Client: The target is bacterial leucyl/phenylalanyl-tRNA--protein transferase: MFELPDKHQGPGEPWFPDPQNADEEGLLSIGGSLAPNWLLHAYYNGIFPWYSQGQPILWWSPDPRMVVAPEQVHISKSMRQFMRKTSLKVTFNQDFSGVIANCQKSPRPDQDGTWITDAIKTAYTELHRLGRAVSVEVWDDQQLVGGLYGVDLKDKGVFCGESMFSKQSNASKLAFIALSRKLSQNKYRLIDCQMYTPHLESLGAYEISRAQFLTYLQ

My starting design is a 94-residue minibinder: DVVEEIRKAVKEHEKELKEAGDDLEKIAEVIKKFAKKSKKLSKKFYEEYPGVADLIAEAEHAVLSFKGHPIELVYLSTLLDQGMINVLAFSSAN

Backbone model:
Amino acid sequence: MFELPDKHQGPGEPWFPDPQNADEEGLLSIGGSLAPNWLLHAYYNGIFPWYSQGQPILWWSPDPRMVVAPEQVHISKSMRQFMRKTSLKVTFNQDFSGVIANCQKSPRPDQDGTWITDAIKTAYTELHRLGRAVSVEVWDDQQLVGGLYGVDLKDKGVFCGESMFSKQSNASKLAFIALSRKLSQNKYRLIDCQMYTPHLESLGAYEISRAQFLTYLQ
Amino acid sequence: DVVEEIRKAVKEHEKELKEAGDDLEKIAEVIKKFAKKSKKLSKKFYEEYPGVADLIAEAEHAVLSFKGHPIELVYLSTLLDQGMINVLAFSSAN
Repeated sequence: MFELPDKHQGPGEPWFPDPQNADEEGLLSIGGSLAPNWLLHAYYNGIFPWYSQGQPILWWSPDPRMVVAPEQVHISKSMRQFMRKTSLKVTFNQDFSGVIANCQKSPRPDQDGTWITDAIKTAYTELHRLGRAVSVEVWDDQQLVGGLYGVDLKDKGVFCGESMFSKQSNASKLAFIALSRKLSQNKYRLIDCQMYTPHLESLGAYEISRAQFLTYLQ
Repeated sequence: DVVEEIRKAVKEHEKELKEAGDDLEKIAEVIKKFAKKSKKLSKKFYEEYPGVADLIAEAEHAVLSFKGHPIELVYLSTLLDQGMINVLAFSSAN
């Protein structure tokens, strides 16, 4: 049974059901807004939006939750060799719009497979202007060839990853590793990877209970 | 074959979403059904084609999500349909 947040609220206060009431698959509520106060309220409560174009906003808080401590990110032997040889450069917050636009692209634009709608792109670009979403860029000379973006819960030491892209071998891995090193230097506790994927598992991510994850946000 | 199971699951999901229209309860049920199925199929796919996650990350054009297996499965179906990844090359890793 879903309780819907208020839809299309401009000045209203965001609210969500208790994230521990999400269903078996992690679906918590439908509707509401992508305004900065709604998004930030969601992330600080372990909740994130995920939906396809043409759908209402769907809000999730999965159990289990996929995470990795920045210092525990795995760097394979072949990736270390690549990093020693590469001329690719990594920057932060230099081209957020380029990063999210590349993450939005599908090889088949008629596919319903990309969750990054125009509304999501607009909303997270606004979070970036407010200093709450960050990007990592990977450059081959002046060409953007990889990157990632996410929501930065700086006061909790939690970085919530959103998406990454690669146009060259290893560019997204390089972005993720560079991010993890910066987060470790700044004593971040956790990278929130949200749901299991084998790709993130290969980078050292693992699942914990939702209850355990939520303690990082207290 | 898990590749064909994935293609069928994604196609069925797209059809069920379209049929649900604006009915919020039906939309939620369709999405929950797909989330459950995609978890099972994603697991099966990577067991049958070990190492494909690394090859997808190394591909000339790849987008990966922190939102997990439902989004990855739809994206994977797209890559397979366009021939952007070749599972036979991955299966020959044995």

How does it sit?

Consultant: Every structure and outcome here is computed, and none is backed by experiment. The binder's strand pairs with a target strand, A62 and L64 making backbone hydrogen bonds to target S166 and M164. In the following loop, F66 nestles among target M164, F176, C193 and L200, while K67 lies against target F48 and W50 and forms a salt bridge with target E162.

Around this center, binder helix 2 meets the target's acidic D23, E24 and E25, helix 3 lies by target K173, P198 and H199, and helix 4 covers target P107 and W115.

Client: Call the best design so far the parent. What do the binder swaps K32M, Y46R and L64I do?

Consultant: Predicted binding is reduced. K32M removes the charge that pairs with target D23, Y46R replaces a ring resting on target P198, and L64I reshapes a side chain beside target M164. The candidate cannot be placed reliably, so the responsible swap is unclear.

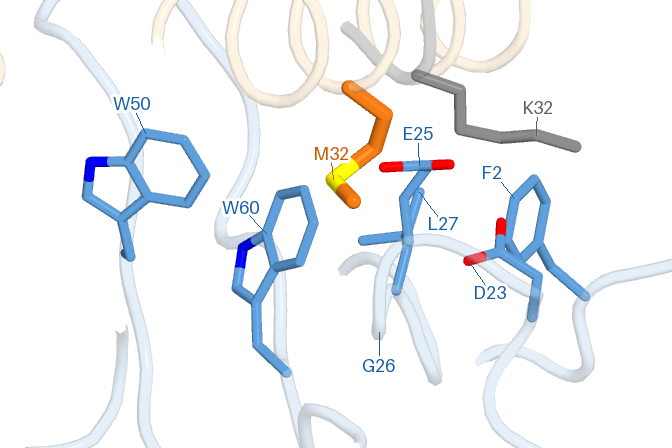
K32M on the parent's pose near target D23, E25 and W60, with the old side chain gray, the new one orange and target residues blue. Only one of the repeated predictions is pictured each time, with dashes for its possible hydrogen bonds; the discussion ignores those that don't recur across predictions.

Client: What about E14K, K36R and K67R?

Consultant: They leave predicted binding essentially unchanged, and the parent stays. R67 keeps the salt bridge to target E162 and adds a hydrogen bond to the backbone of target P49. Position 36 trades its bridge to target E24 for one to E25, and K14 only grazes target D112. Arginine seems to do much the same job as lysine.

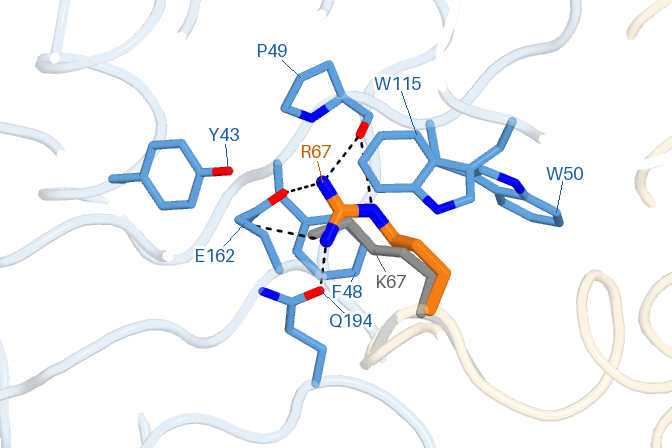
K67R among target F48, P49, W50, W115, E162 and Q194.

Client: And K36Y, A57Q and V74R?

Consultant: Again predicted binding is about the same, so nothing carries forward. Q57 reaches target K173 and H199, where alanine offers little, and R74 gains a hydrogen bond to target S52. Salt bridges from binder 36 to target E24 and binder D54 to target K173 disappear, perhaps offsetting those gains.

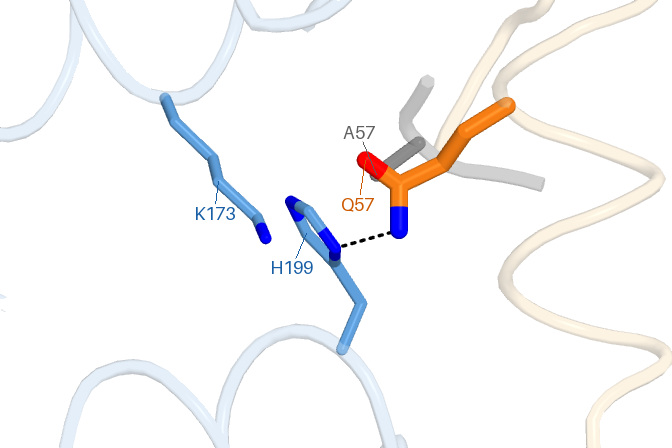
A57Q beside target K173 and H199.

Client: How does a candidate with E14K, I27K and S65K fare?

Consultant: Its predicted binding is reduced, and no dependable placement emerges. In the parent, I27 rests on target P56 and S65 on target W115. Burying charged lysines there could be costly, though neither swap is tested alone.

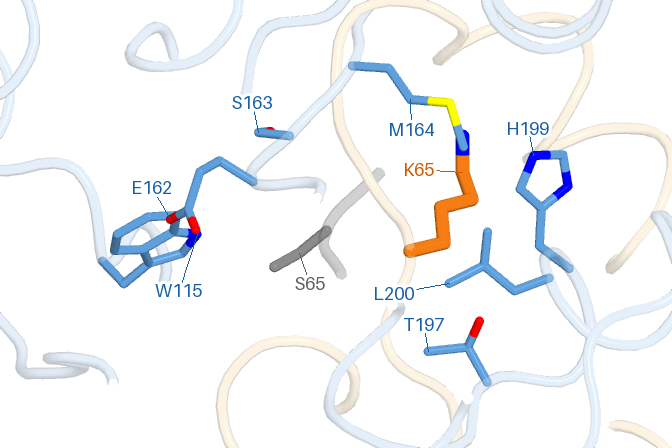
S65K on the parent's pose near target W115, S163 and H199.

Client: Take A35M, E58P and P70E.

Consultant: These reduce predicted binding and leave the arrangement uncertain. Methionine needs more room than alanine beside target E25, proline may distort helix 3, and E70 puts a charge where proline meets target W50. Any of them could contribute.

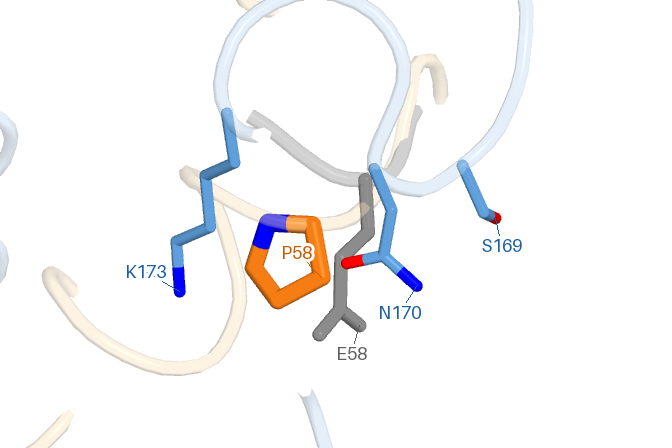
E58P with target S169, N170 and K173.

Client: What happens with L64R, E72Q and D81L?

Consultant: Predicted binding is reduced, with no trustworthy model of the complex. Binder E72 normally touches target T197, while D81 has no steady partner. I suspect L64R, which brings a charge against target M164 in the middle of the strand pairing, but that is inference.

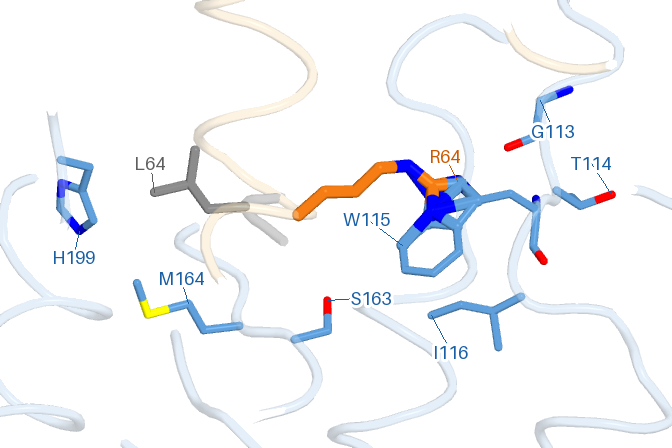
L64R near target W115, S163, M164 and H199.

Client: How about K32R, A57L and A62V?

Consultant: Predicted binding is greatly improved, and this candidate becomes the parent. Where alanine hardly reaches the surface, L57 lies against target K173, H199 and L203. R32 keeps the salt bridge to target D23 and fits against it more closely, while V62 preserves the backbone bond to target S166. Binder K39 and E58 also gain bridges to target E25 and K173, respectively. Filling the space at 57 with a nonpolar side chain is a plausible explanation, but the three swaps share the credit.

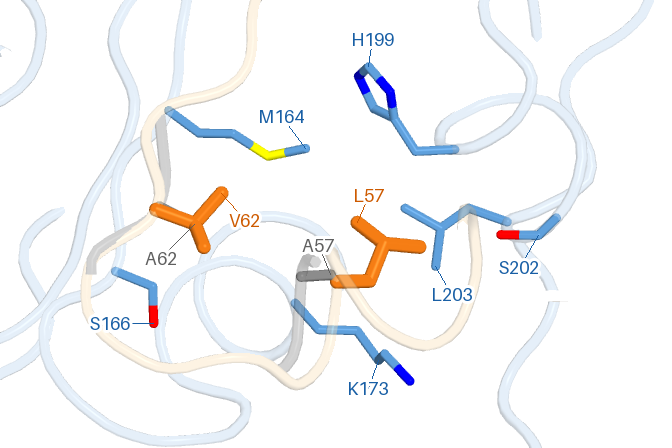
A57L and A62V with target M164, S166, K173, H199 and L203.

Client: From that parent, what do E25A, I27T and S65Q give?

Consultant: Sharply reduced predicted binding. Binder position 25 has no steady contact either way, T27 still meets target P56, and Q65 adds hydrogen bonds to target W115 and S163. However, binder A53 and I56 lose their packing against target H199, and K39 loses its bridge. Extra hydrogen bonds may not repay a poorer fit elsewhere.

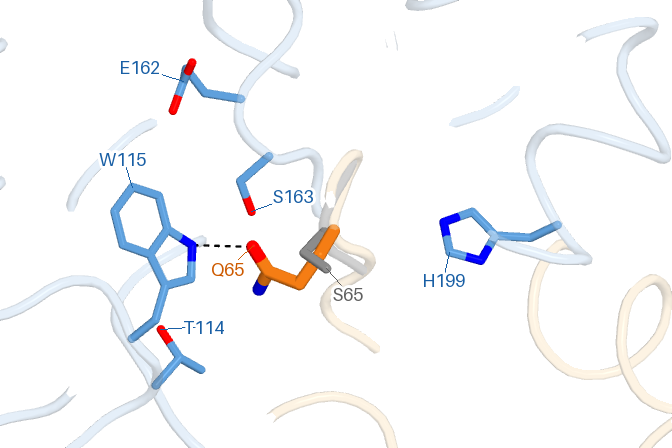
S65Q with target W115, S163 and H199.

Client: And K39D, L57P and V63R?

Consultant: Predicted binding is greatly reduced, and the candidate has no reliable placement. D39 reverses a charge facing target E25, P57 gives up leucine's reach and may bend the helix, and R63 brings bulk and charge to where valine meets target C103. All are plausible liabilities.

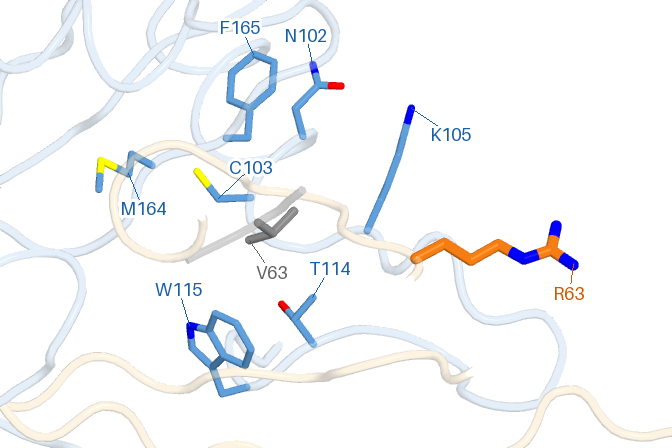
V63R on the parent's pose near target C103, T114 and W115.

Client: What follows from D54T, E58P and Y75S?

Consultant: A large reduction in predicted binding. Without a credible pose, I can only reason from the parent. There, D54 hydrogen-bonds to target S202, E58 pairs with target K173, and Y75 covers target P107 and R108. Proline cannot supply that charge, nor serine that broad ring.

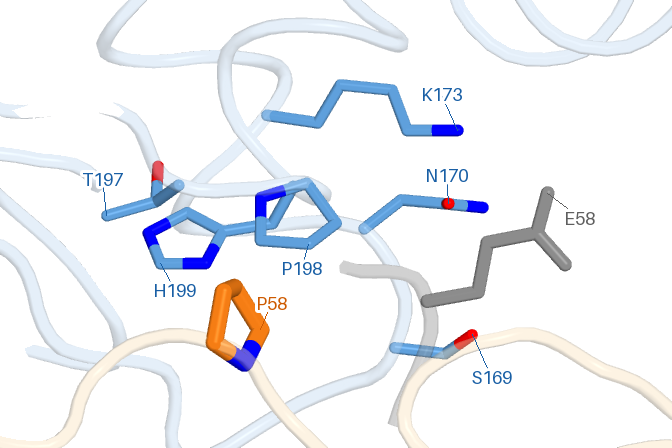
E58P on the parent's pose near target S169, N170 and K173.

Client: Consider D54N, L57P and E60D.

Consultant: Predicted binding is strongly reduced. P57 loses leucine's contacts with target K173, H199 and L203, N54 no longer hydrogen-bonds to target S202, and the shorter D60 leaves target Q168 and S169. This whole stretch appears to loosen, possibly because proline disturbs helix 3.

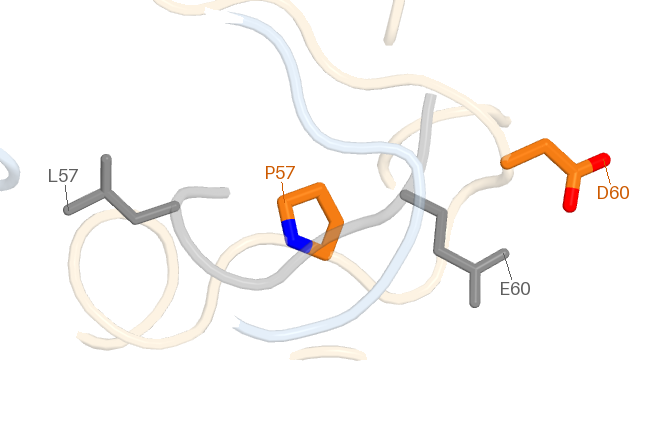
L57P and E60D, with the parent laid onto the candidate's pose and no target residues drawn.

Client: What about V3K, L64I and P70L?

Consultant: This time predicted binding is improved, and all three swaps enter the parent. Proline at 70 meets only target W50, whereas leucine also reaches W60 and M195, a hydrophobic patch that plausibly suits it. I64 retains leucine's contacts, K3 has no steady partner, and binder E14 gains a salt bridge to target R108. L64I also appears in the first candidate, so a losing combination need not condemn each of its swaps.

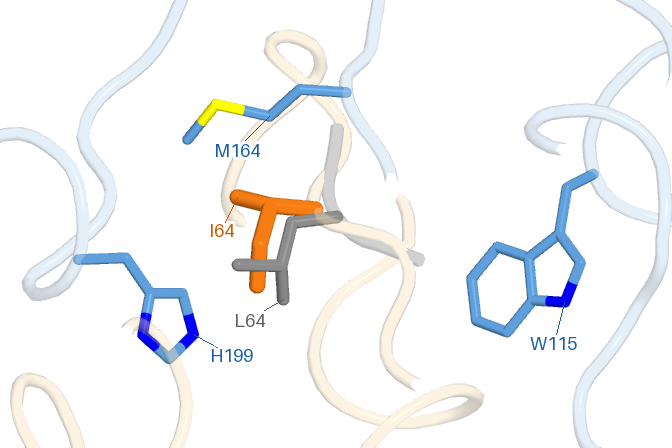
L64I beside target W115, M164 and H199.

Client: How do E14I, L17F and F66H turn out?

Consultant: They greatly reduce predicted binding, leaving no convincing pose. H66 puts a smaller, more polar ring into the largely nonpolar pocket formed by target M164, F176, C193 and L200. That is my main suspicion, but I14 also forfeits the bridge to target R108, and F17 adds bulk by target Q55.

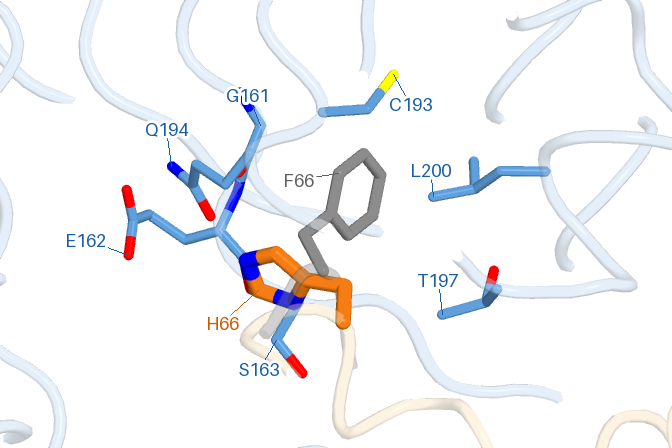
F66H among target G161, E162, C193 and L200.

Client: And V62A, I64F and H69A?

Consultant: Predicted binding is much reduced, though the contacts explain little. The backbone bonds at 62 and 64 persist, F64 still meets target M164 and H199, and position 69 stays marginal. Binder E14 and E72 lose their bonds to target R108 and H199, which may reflect a shifted fit.

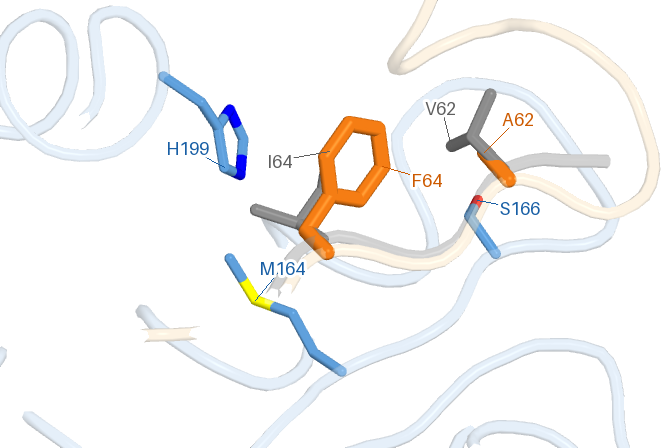
I64F and V62A with target M164, S166 and H199.

Client: What comes of V10I, L57S and E72D?

Consultant: Here too, predicted binding is heavily reduced. S57 merely brushes the surface where leucine engages target K173 and L203. The shorter D72 loses the hydrogen bond to target H199, and position 10 contributes little either way. This fits a need for nonpolar bulk at 57, without isolating it.

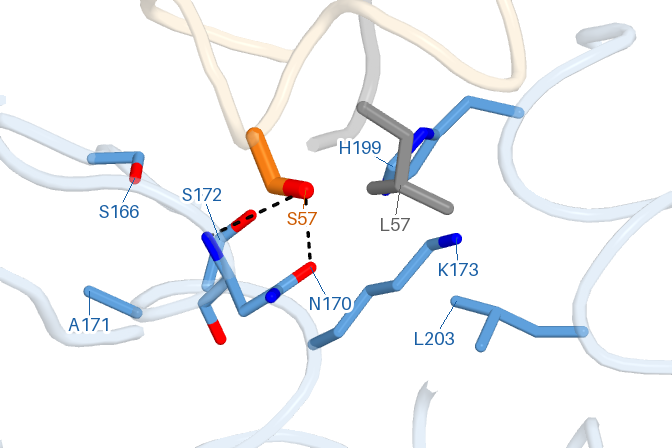
L57S near target N170, S172, K173 and L203.

Client: Suppose the swaps are I31V, A59S and H61N.

Consultant: Predicted binding is improved, making this the parent. V31 keeps isoleucine's contacts with target L58 and W60, S59 remains peripheral, and N61 makes the same backbone bond to target S166 as histidine. Binder E72 loses its hydrogen bond to target H199, so that bond looks dispensable. The contacts do not account for the gain.

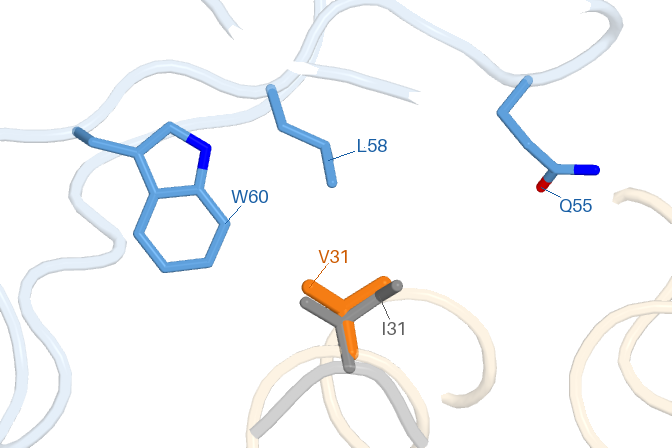
I31V beside target Q55, L58 and W60.

Client: What do E58L, V63D and E72T do?

Consultant: The result is greatly reduced predicted binding. L58 loses the salt bridge to target K173 and the backbone bonds to target S169 and N170. D63 only skims target C103, where valine sits snugly, and aspartate is generally a poor strand former. Position 72 has little contact to lose, so the other two swaps are likelier causes.

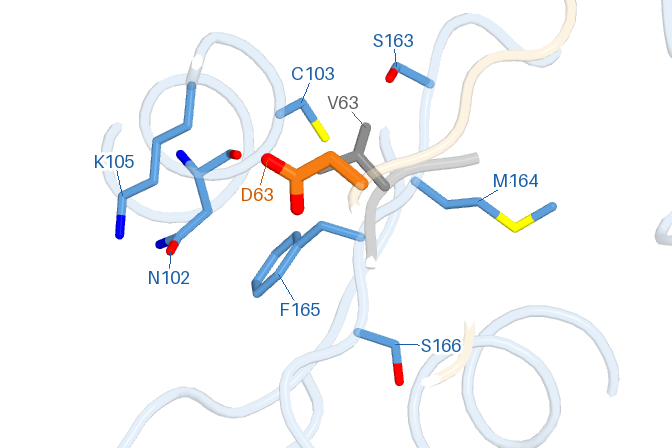
V63D near target N102, C103, M164 and F165.

Client: And I71V, V74Q and T78A?

Consultant: Predicted binding is effectively unchanged, so the parent stands. V71 still meets target W50 and W115, A78 still meets target P107 and R108, and position 74 remains at the fringe. Smaller side chains seem tolerated at 71 and 78.

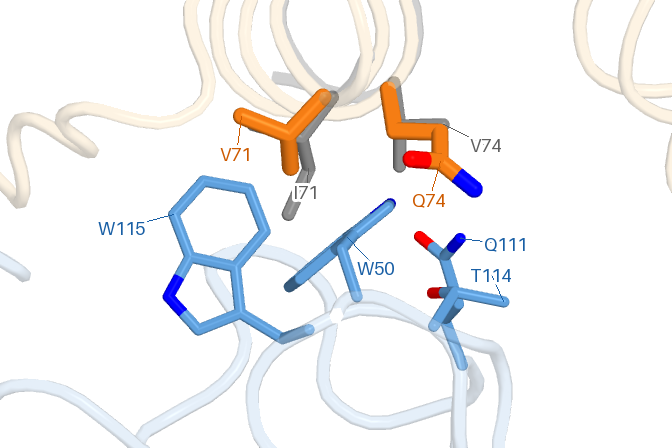
I71V and V74Q with target W50, T114 and W115.

Client: Which design is best overall?

Consultant: The one carrying V3K, I31V, K32R, A57L, A59S, H61N, A62V, L64I and P70L. Its predicted binding is greatly improved over the start, and its interface is modelled with confidence. Its sequence is: DVKEEIRKAVKEHEKELKEAGDDLEKIAEVVRKFAKKSKKLSKKFYEEYPGVADLILESENVVISFKGHLIELVYLSTLLDQGMINVLAFSSAN

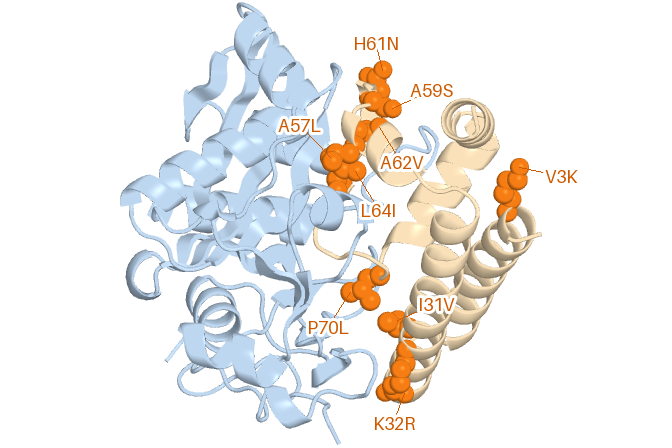
The final complex, with the target pale blue, the binder pale orange and side chains that differ from the start as orange spheres.

Client: What does this target want from a binder?

Consultant: The predictions favor a strand at binder 61 to 64 that pairs with the target's backbone, with branched nonpolar residues at 62 to 64. After it come phenylalanine at 66 for the pocket by target F176 and L200, and lysine or arginine at 67 for target E162. They also favor leucine on both flanks, at 57 against target K173, H199 and L203, and at 70 against target W50, W60 and M195. Complementary charges line the rim: binder R32 and K39 face target D23 and E25, while binder E14 and E58 face target R108 and K173.

The predictions disfavor candidates with proline in helix 3, serine at 57, charge at 63 or 64, phenylalanine at 64, long side chains at 65, histidine at 66 or glutamate at 70. Because the swaps come in groups, each of these preferences remains an inference.